# A nanobody on the helical face of a BRCT domain

The surface this nanobody covers is mostly helical, with a hydrophobic patch bordered by acidic side chains and a tryptophan to one side. It belongs to a BRCT domain of bovine PAX-interacting protein 1.

Target sequence: ESCQIFFGITACLSQVSPEDRSALWAMLTFHGGGCQLNLNRKCTHLVVPEPKGEKYECALRRASIKIVTPDWVLDCISEKTRKDEALYHP

Starting nanobody: EVQLVESGGGLVQPGRSLTLSCAASGFTVSKSLMGWYRQAPGKQRELVALIFRKATGYADSVKGRFTISRDNAKNSIYLQMNSLRPEDTALYYCAKGSDDPDYSHFAEGAYWGQGTQVTVSS

In silico complex, binder last:
């Protein structure tokens, strides 16, 4: 592990297909992050493909949670660096 | 029916290279979480490399020496193994991740091939 890209993050996955959810979960955890299905105060990130739904609306009201599309996870890994979350807002 | 057929294993000297192939059928490799695991005698099976879309990941023990890749036209994945060491000796398995959302780890519910033996010895 030369770089733990997702060290310190806890991502909540929402509205992703079953296949994508399993893959994103594996990728996040393999690169040092935490992952869960519930949005709570332990979460640092919400990973959601579209700007809708209860979790999305809840995350919008909480400045502590960064909202990103699944591409953020994949691009961080592909480019081997933590990308600016603001560029990946749904 | 999901099928995974590994090939390319063999006996090689330390420091040499080997390419493993995994031909898949019954699903689309480009849309799936795919990976390589290995199991040495008396050891637990361990994840070596994984690939999903543009993202890849590697176990620390192989990072910098092994490369996973995918050929969508052939519905196949590969493991290029360079600078092989005796400790890389193992039965290597191709794996497809589960599409069941109840599984949070790659190996849970994964589909496996039969394995291809890699032996690194003088």
């Amino acid at each position: 592990e030369s770089c733990q890209i997702f060290f310190g993050i806890t991502a909540c996955l929402s509205q992703v297909s079953p296949e994508d959810r399993s893959a994103l979960w594996a990728m996040l955890t393999f690169h040092g992050g935490g992952c869960q299905l519930n949005l709570n105060r332990k979460c640092t990130h919400l990973v959601v493909p579209e700007p809708k739904g209860e979790k999305y609306e809840c995350a919008l009201r909480r400045a502590s949670i960064k909202i990103v599309t699944p591409d953020w996870v994949l691009d961080c890994i592909s480019e081997k660096t933590r990308k600016d979350e603001a560029l990946y807002h749904p | 029916e999901v099928q995974l057929v590994e090939s390319g294993g063999g006996l090689v000297q330390p420091g040499r290279s080997l390419t493993l192939s995994c031909a898949a059928s019954g699903f689309t490799v480009s849309k799936s979480l795919m990976g390589w695991y290995r199991q040495a005698p008396g050891k637990q099976r361990e994840l070596v490399a994984l690939i999903f879309r543009k993202a890849t990941g590697y176990a620390d023990s192989v990072k910098g020496r092994f490369t996973i890749s995918r050929d969508n036209a052939k519905n196949s994945i590969y493991l290029q193994m360079n600078s092989l060491r005796p400790e890389d000796t193992a039965l290597y398995y191709c794996a497809k991740g589960s599409d069941d959302p109840d599984y949070s780890h790659f190996a849970e519910g994964a589909y496996w091939g039969q394995g291809t033996q890699v032996t690194v010895s003088s």

Every structure and outcome described here is computed, and none is measured. Residues are numbered sequentially along each chain, without an antibody numbering scheme. Each mutant is made from the baseline, the best design so far, and is compared with it. A change is carried forward only if the mutant ranks higher.

## CDR2 and the hydrophobic patch

F52N replaces the binder's Phe52, whose ring lies against target Asp20, Ala23, Met27 and Leu74. The mutant ranks far lower than the baseline. No reliable binding pose is predicted, probably because a small polar amide cannot cover the nonpolar surface that the ring buries.

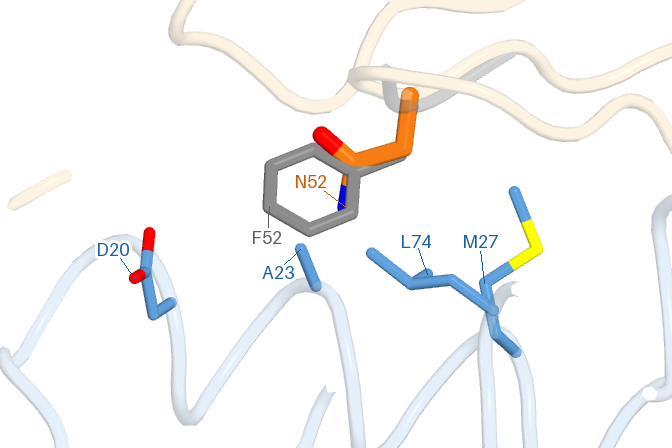
F52N laid onto the baseline pose, with the old side chain in gray, the new one in orange, and target Asp20, Ala23, Met27 and Leu74 in blue. Dashes in these pictures mark polar contacts in a single prediction; the description keeps to bonds found in a majority of the models.

A55V enlarges the binder's Ala55, which nestles among target Met27, Leu74 and Ile77. It underperforms badly in silico. The nanobody cannot be placed with confidence, which suggests that this site, although hydrophobic, lacks room for a branched side chain.

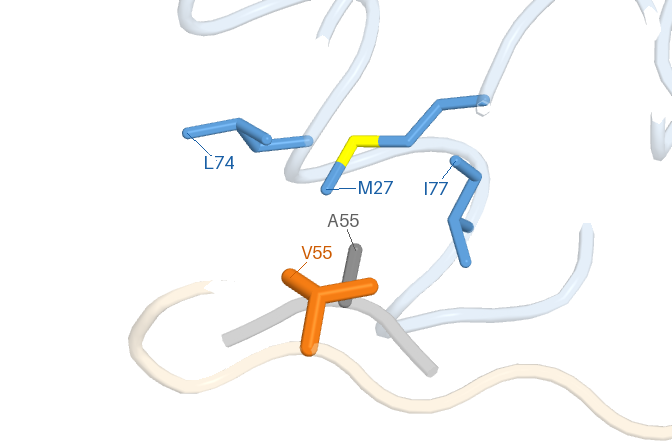
A55V beside target Met27, Leu74 and Ile77.

## The acidic border and the tryptophan

In CDR3, D99N removes the charge from the binder's Asp99, which rests against the similarly negative target Glu19. The mutant ranks about level with the baseline and is set aside. Asn99 keeps the contact without the repulsion, so the like charges apparently cost little, perhaps because water screens them.

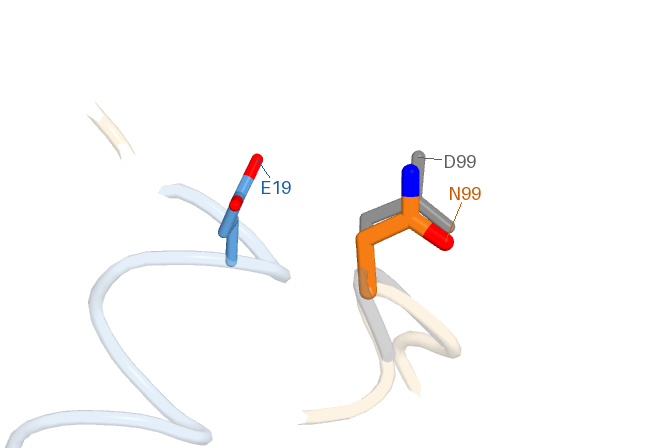
D99N next to target Glu19.

K54R exchanges one positive side chain for another in CDR2. The binder's Lys54 forms a salt bridge with target Asp75 and leans on Leu74 and Ser78. This mutant ranks higher and becomes the baseline. Arg54 retains those contacts and also pairs with target Asp71. Its longer reach and broad guanidinium group probably let it span aspartates that lie one helical turn apart.

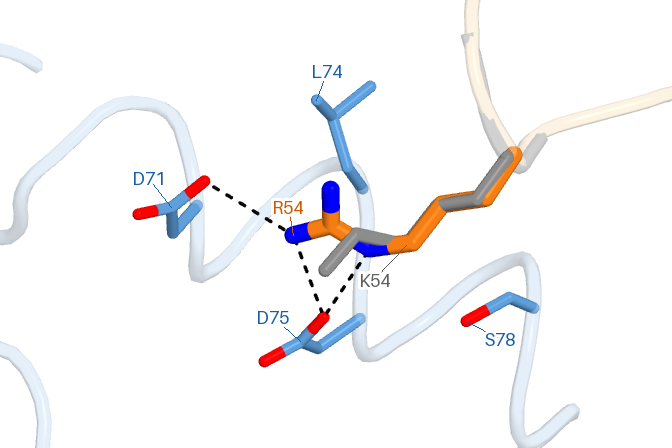
K54R with target Asp71, Leu74, Asp75 and Ser78.

S104V alters the binder's Ser104, a CDR3 residue lying against target Trp25. The mutant outperforms the baseline in silico, and the change is kept alongside K54R. Val104 meets the same tryptophan, so the likely gain is in the quality of the contact: methyl groups suit an indole surface better than a hydroxyl does.

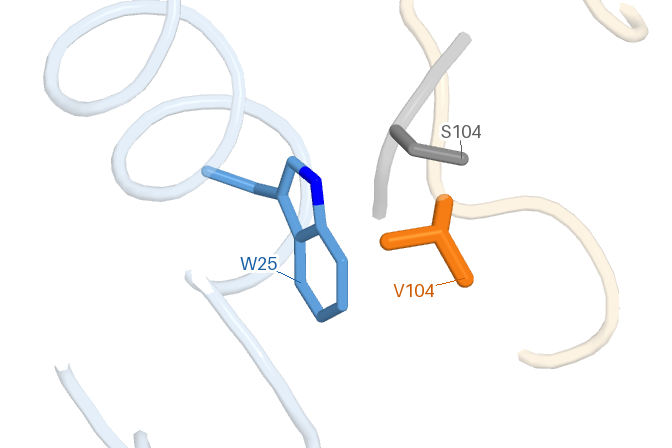
S104V at target Trp25, with the previous binder laid onto the new pose.

## The central patch and neighbouring CDR1

A55Y puts an aromatic ring where the methyl of the binder's Ala55 meets target Met27, Leu74 and Ile77. The result ranks far below the baseline. It has no dependable predicted pose, and crowding is again the likely cause, since tyrosine is much larger than valine.

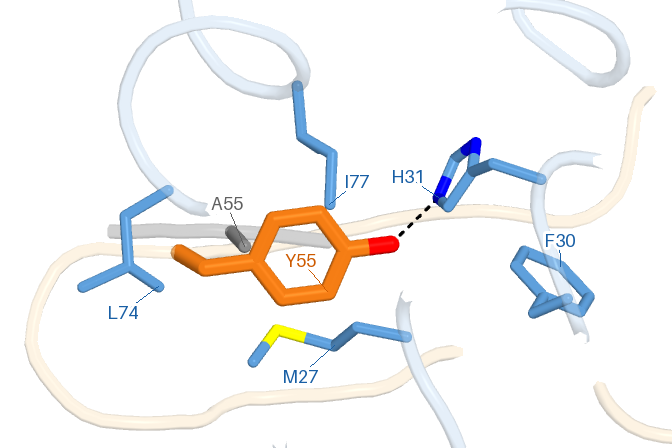
A55Y among target Met27, Phe30, His31, Leu74 and Ile77.

L33V shortens the binder's Leu33, the CDR1 residue in contact with target Ala23. This mutant ranks lower. Val33 still reaches Ala23 and adds packing and a backbone hydrogen bond with target Glu19. Elsewhere, binder Phe52 trades target Met27 for Leu24, binder Asp99 stops packing against Glu19, and binder Tyr103 gains a backbone hydrogen bond to target Arg21. The shorter side chain may let the nanobody settle into a poorer fit, despite the added contacts.

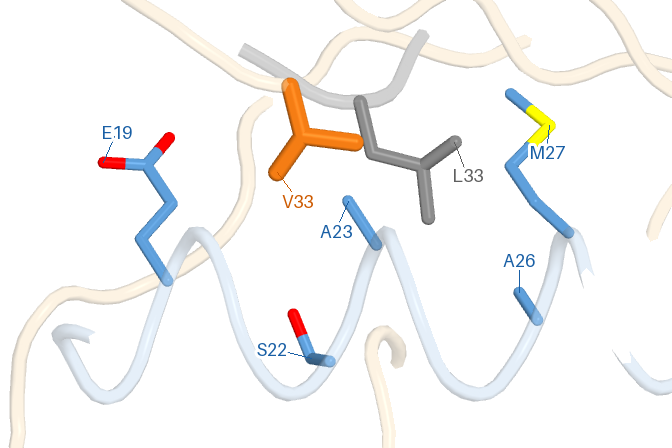
L33V with target Glu19, Ser22, Ala23, Ala26 and Met27.

K31R changes the binder's Lys31, also in CDR1, which has no lasting contact with the target. The ranking is essentially unchanged, so lysine stays. Arg31 only grazes target Glu19 and Asp20, while binder His105 settles against target Trp25. The arginine seems too distant from the acids to form a useful salt bridge.

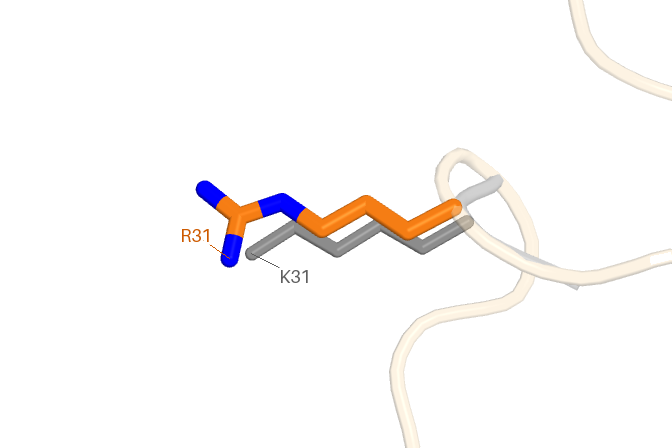
K31R, with no target residue near enough to be drawn.

I51L moves the branch point of the binder's Ile51, a CDR2 residue that just brushes target Met27. The mutant performs on a par with the baseline in silico and is not kept. Leu51 touches Met27 just as lightly, and binder Leu50 loses its contact with that residue. Position 51 probably contributes little directly.

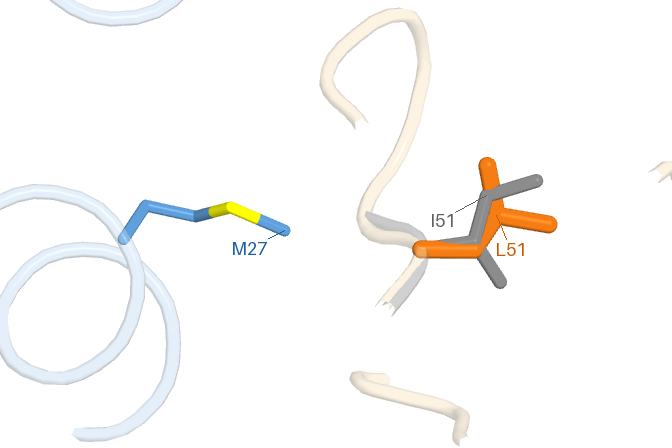
I51L near target Met27.

## CDR2 along the helix from Asp71 to Ser78

R54K restores lysine in place of the binder's Arg54, which pairs with target Asp71 and Asp75 and lies along Leu74 and Ser78. The reversal underperforms in silico. Lys54 keeps the packing and the Asp75 bridge but loses Asp71, and a new contact between binder His105 and target Trp25 does not compensate. This supports the Asp71 bridge as the source of arginine's advantage.

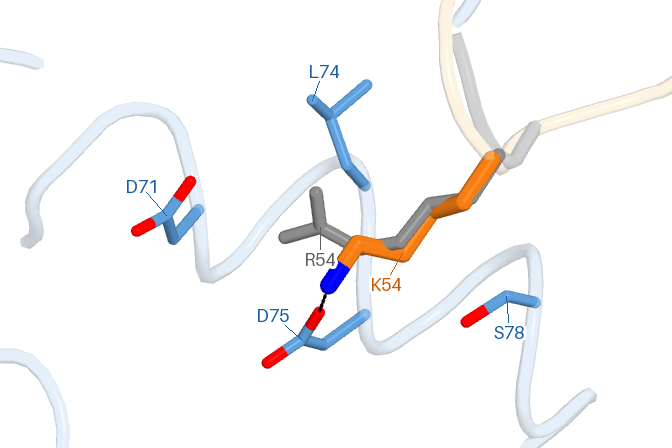
R54K with target Asp71, Leu74, Asp75 and Ser78.

R54Y offers the same target aspartates, leucine and serine a neutral aromatic side chain in place of the binder's Arg54. It ranks lower, and arginine remains. Tyr54 rests on target Leu74, Asp75 and Ser78 and hydrogen bonds to Asp75, which is probably a poor substitute for charge pairing.

The surroundings shift too. Binder Arg53 switches its salt bridge from target Asp20 to Asp71, binder Phe52 leaves target Met27, and binder Thr56 loses a backbone hydrogen bond to target His31. Binder Leu33 gains such a bond to target Glu19, and binder His105 meets target Trp25.

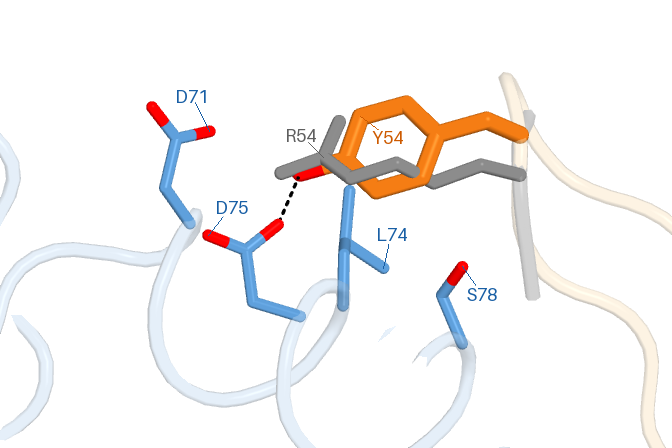
R54Y facing target Asp71, Leu74, Asp75 and Ser78.

A55F introduces a purely nonpolar ring at the binder's Ala55, amid target Met27, Leu74 and Ile77. The mutant underperforms by a wide margin in silico, and no convincing complex emerges. Valine, tyrosine and phenylalanine all fare alike, which points to size as the problem rather than tyrosine's hydroxyl.

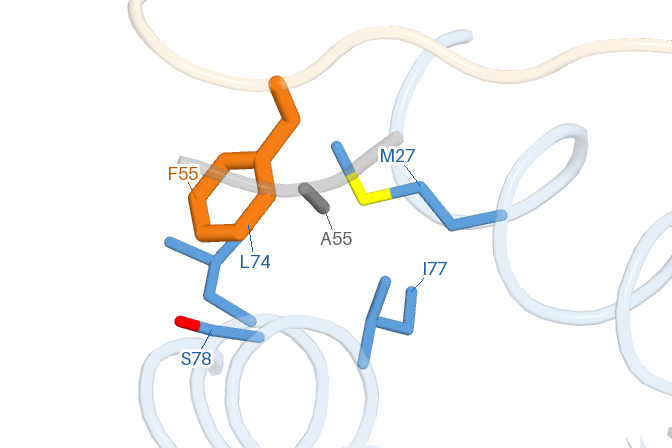
A55F beside target Met27, Leu74, Ile77 and Ser78.

## CDR3 and CDR2 along the helix bearing Trp25

H105V replaces the binder's His105, which only skims target Trp25 in the baseline. The ranking holds steady, and the change is dropped. Val105 makes no persistent target contact. Binder Phe52 picks up target Leu24, while binder Lys96 loses its salt bridge to target Glu19. The histidine side chain appears to be dispensable.

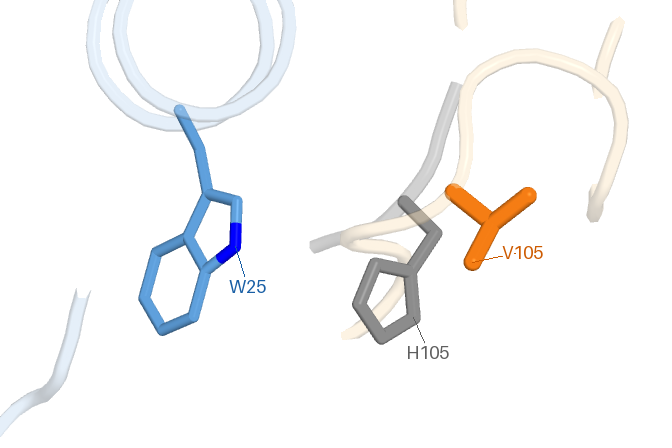
H105V near target Trp25.

D99N returns on the baseline that carries K54R/S104V, where binder Asp99 still sits against target Glu19. Once more the mutant ranks about the same and is not adopted. Asn99 stays in touch with Glu19, binder His105 gains contact with target Trp25, and binder Phe52 loses target Met27. The charge at position 99 seems unimportant in either background.

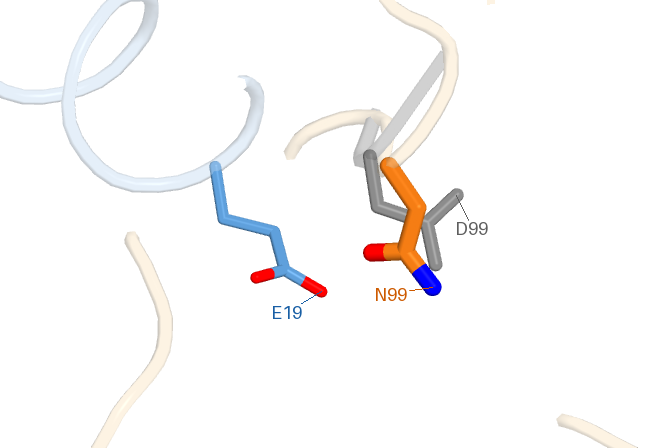
D99N alongside target Glu19.

F52M substitutes a flexible hydrophobic chain for the binder's Phe52, which spans target Asp20, Ala23, Met27 and Leu74. This mutant ranks far lower and yields no trustworthy pose. Taken with F52N, it suggests that hydrophobicity alone is insufficient and that the site depends on the breadth and rigidity of the ring.

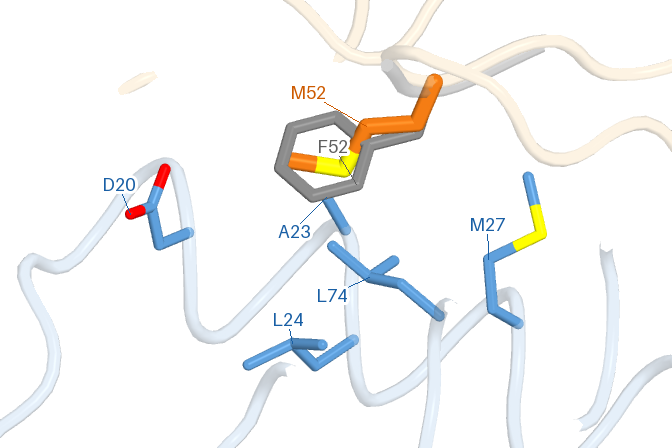
F52M laid onto the baseline pose, with target Asp20, Ala23, Leu24, Met27 and Leu74.

H105G strips away the side chain of the binder's His105, which has only its glancing contact with target Trp25. The mutant outperforms the baseline in silico and takes its place. Gly105 forms a backbone hydrogen bond to target Ser22, binder Tyr103 does the same with target Arg21, and binder Leu50 reaches target Ala26. Binder Phe52 loses target Asp20, and the charge of binder Asp99 no longer lies close to that of target Glu19.

Since valine brings no gain here, simply removing histidine is unlikely to explain the result. Glycine's small size and backbone freedom probably let CDR3 lie closer to the helix.

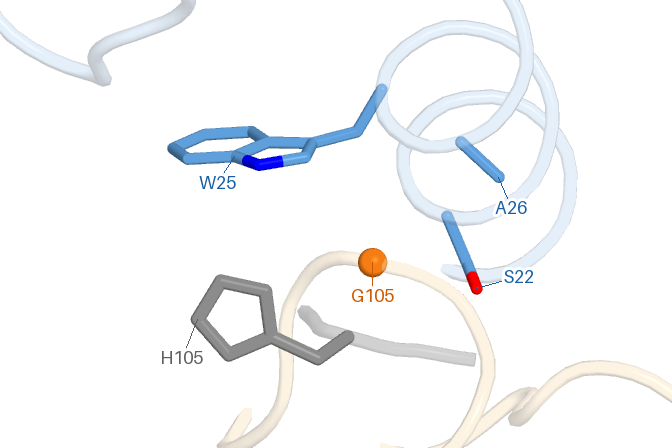
H105G with target Ser22, Trp25 and Ala26.

## The interface as a whole

The best design of the series carries K54R/S104V/H105G. It ranks far higher than the starting nanobody, and its interface is predicted with confidence.

Final nanobody: EVQLVESGGGLVQPGRSLTLSCAASGFTVSKSLMGWYRQAPGKQRELVALIFRRATGYADSVKGRFTISRDNAKNSIYLQMNSLRPEDTALYYCAKGSDDPDYVGFAEGAYWGQGTQVTVSS

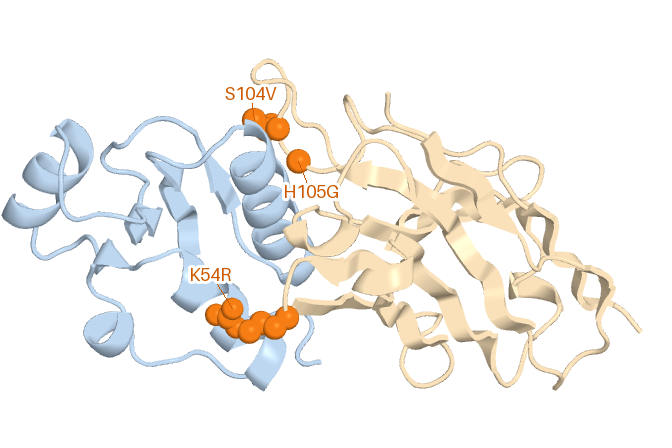
The whole final complex, with the target in pale blue, the binder in pale orange and the side chains that differ from the start as orange spheres.

The predictions favor a binder whose CDR2 fits the target's Met27 and Leu74 patch closely, with phenylalanine at position 52 and a side chain as small as alanine at 55. At the acidic border they favor arginine at 54, within reach of target Asp71 and Asp75. In CDR1, leucine is preferred to valine at 33, over target Ala23. CDR3 does best with nonpolar valine at 104, against target Trp25, and glycine at 105, where the backbone can approach target Ser22.

The final model also places binder Leu47 and Leu50 on target Phe30, and pairs binder Arg53 with target Asp20 and binder Lys96 with target Glu19, though no mutant tests these positions.

The predictions argue against adding bulk at binder position 55, giving up the ring at 52, shortening the side chain at 33, or using lysine or tyrosine at 54. Conservative changes at positions 31, 51 and 99 make little computed difference.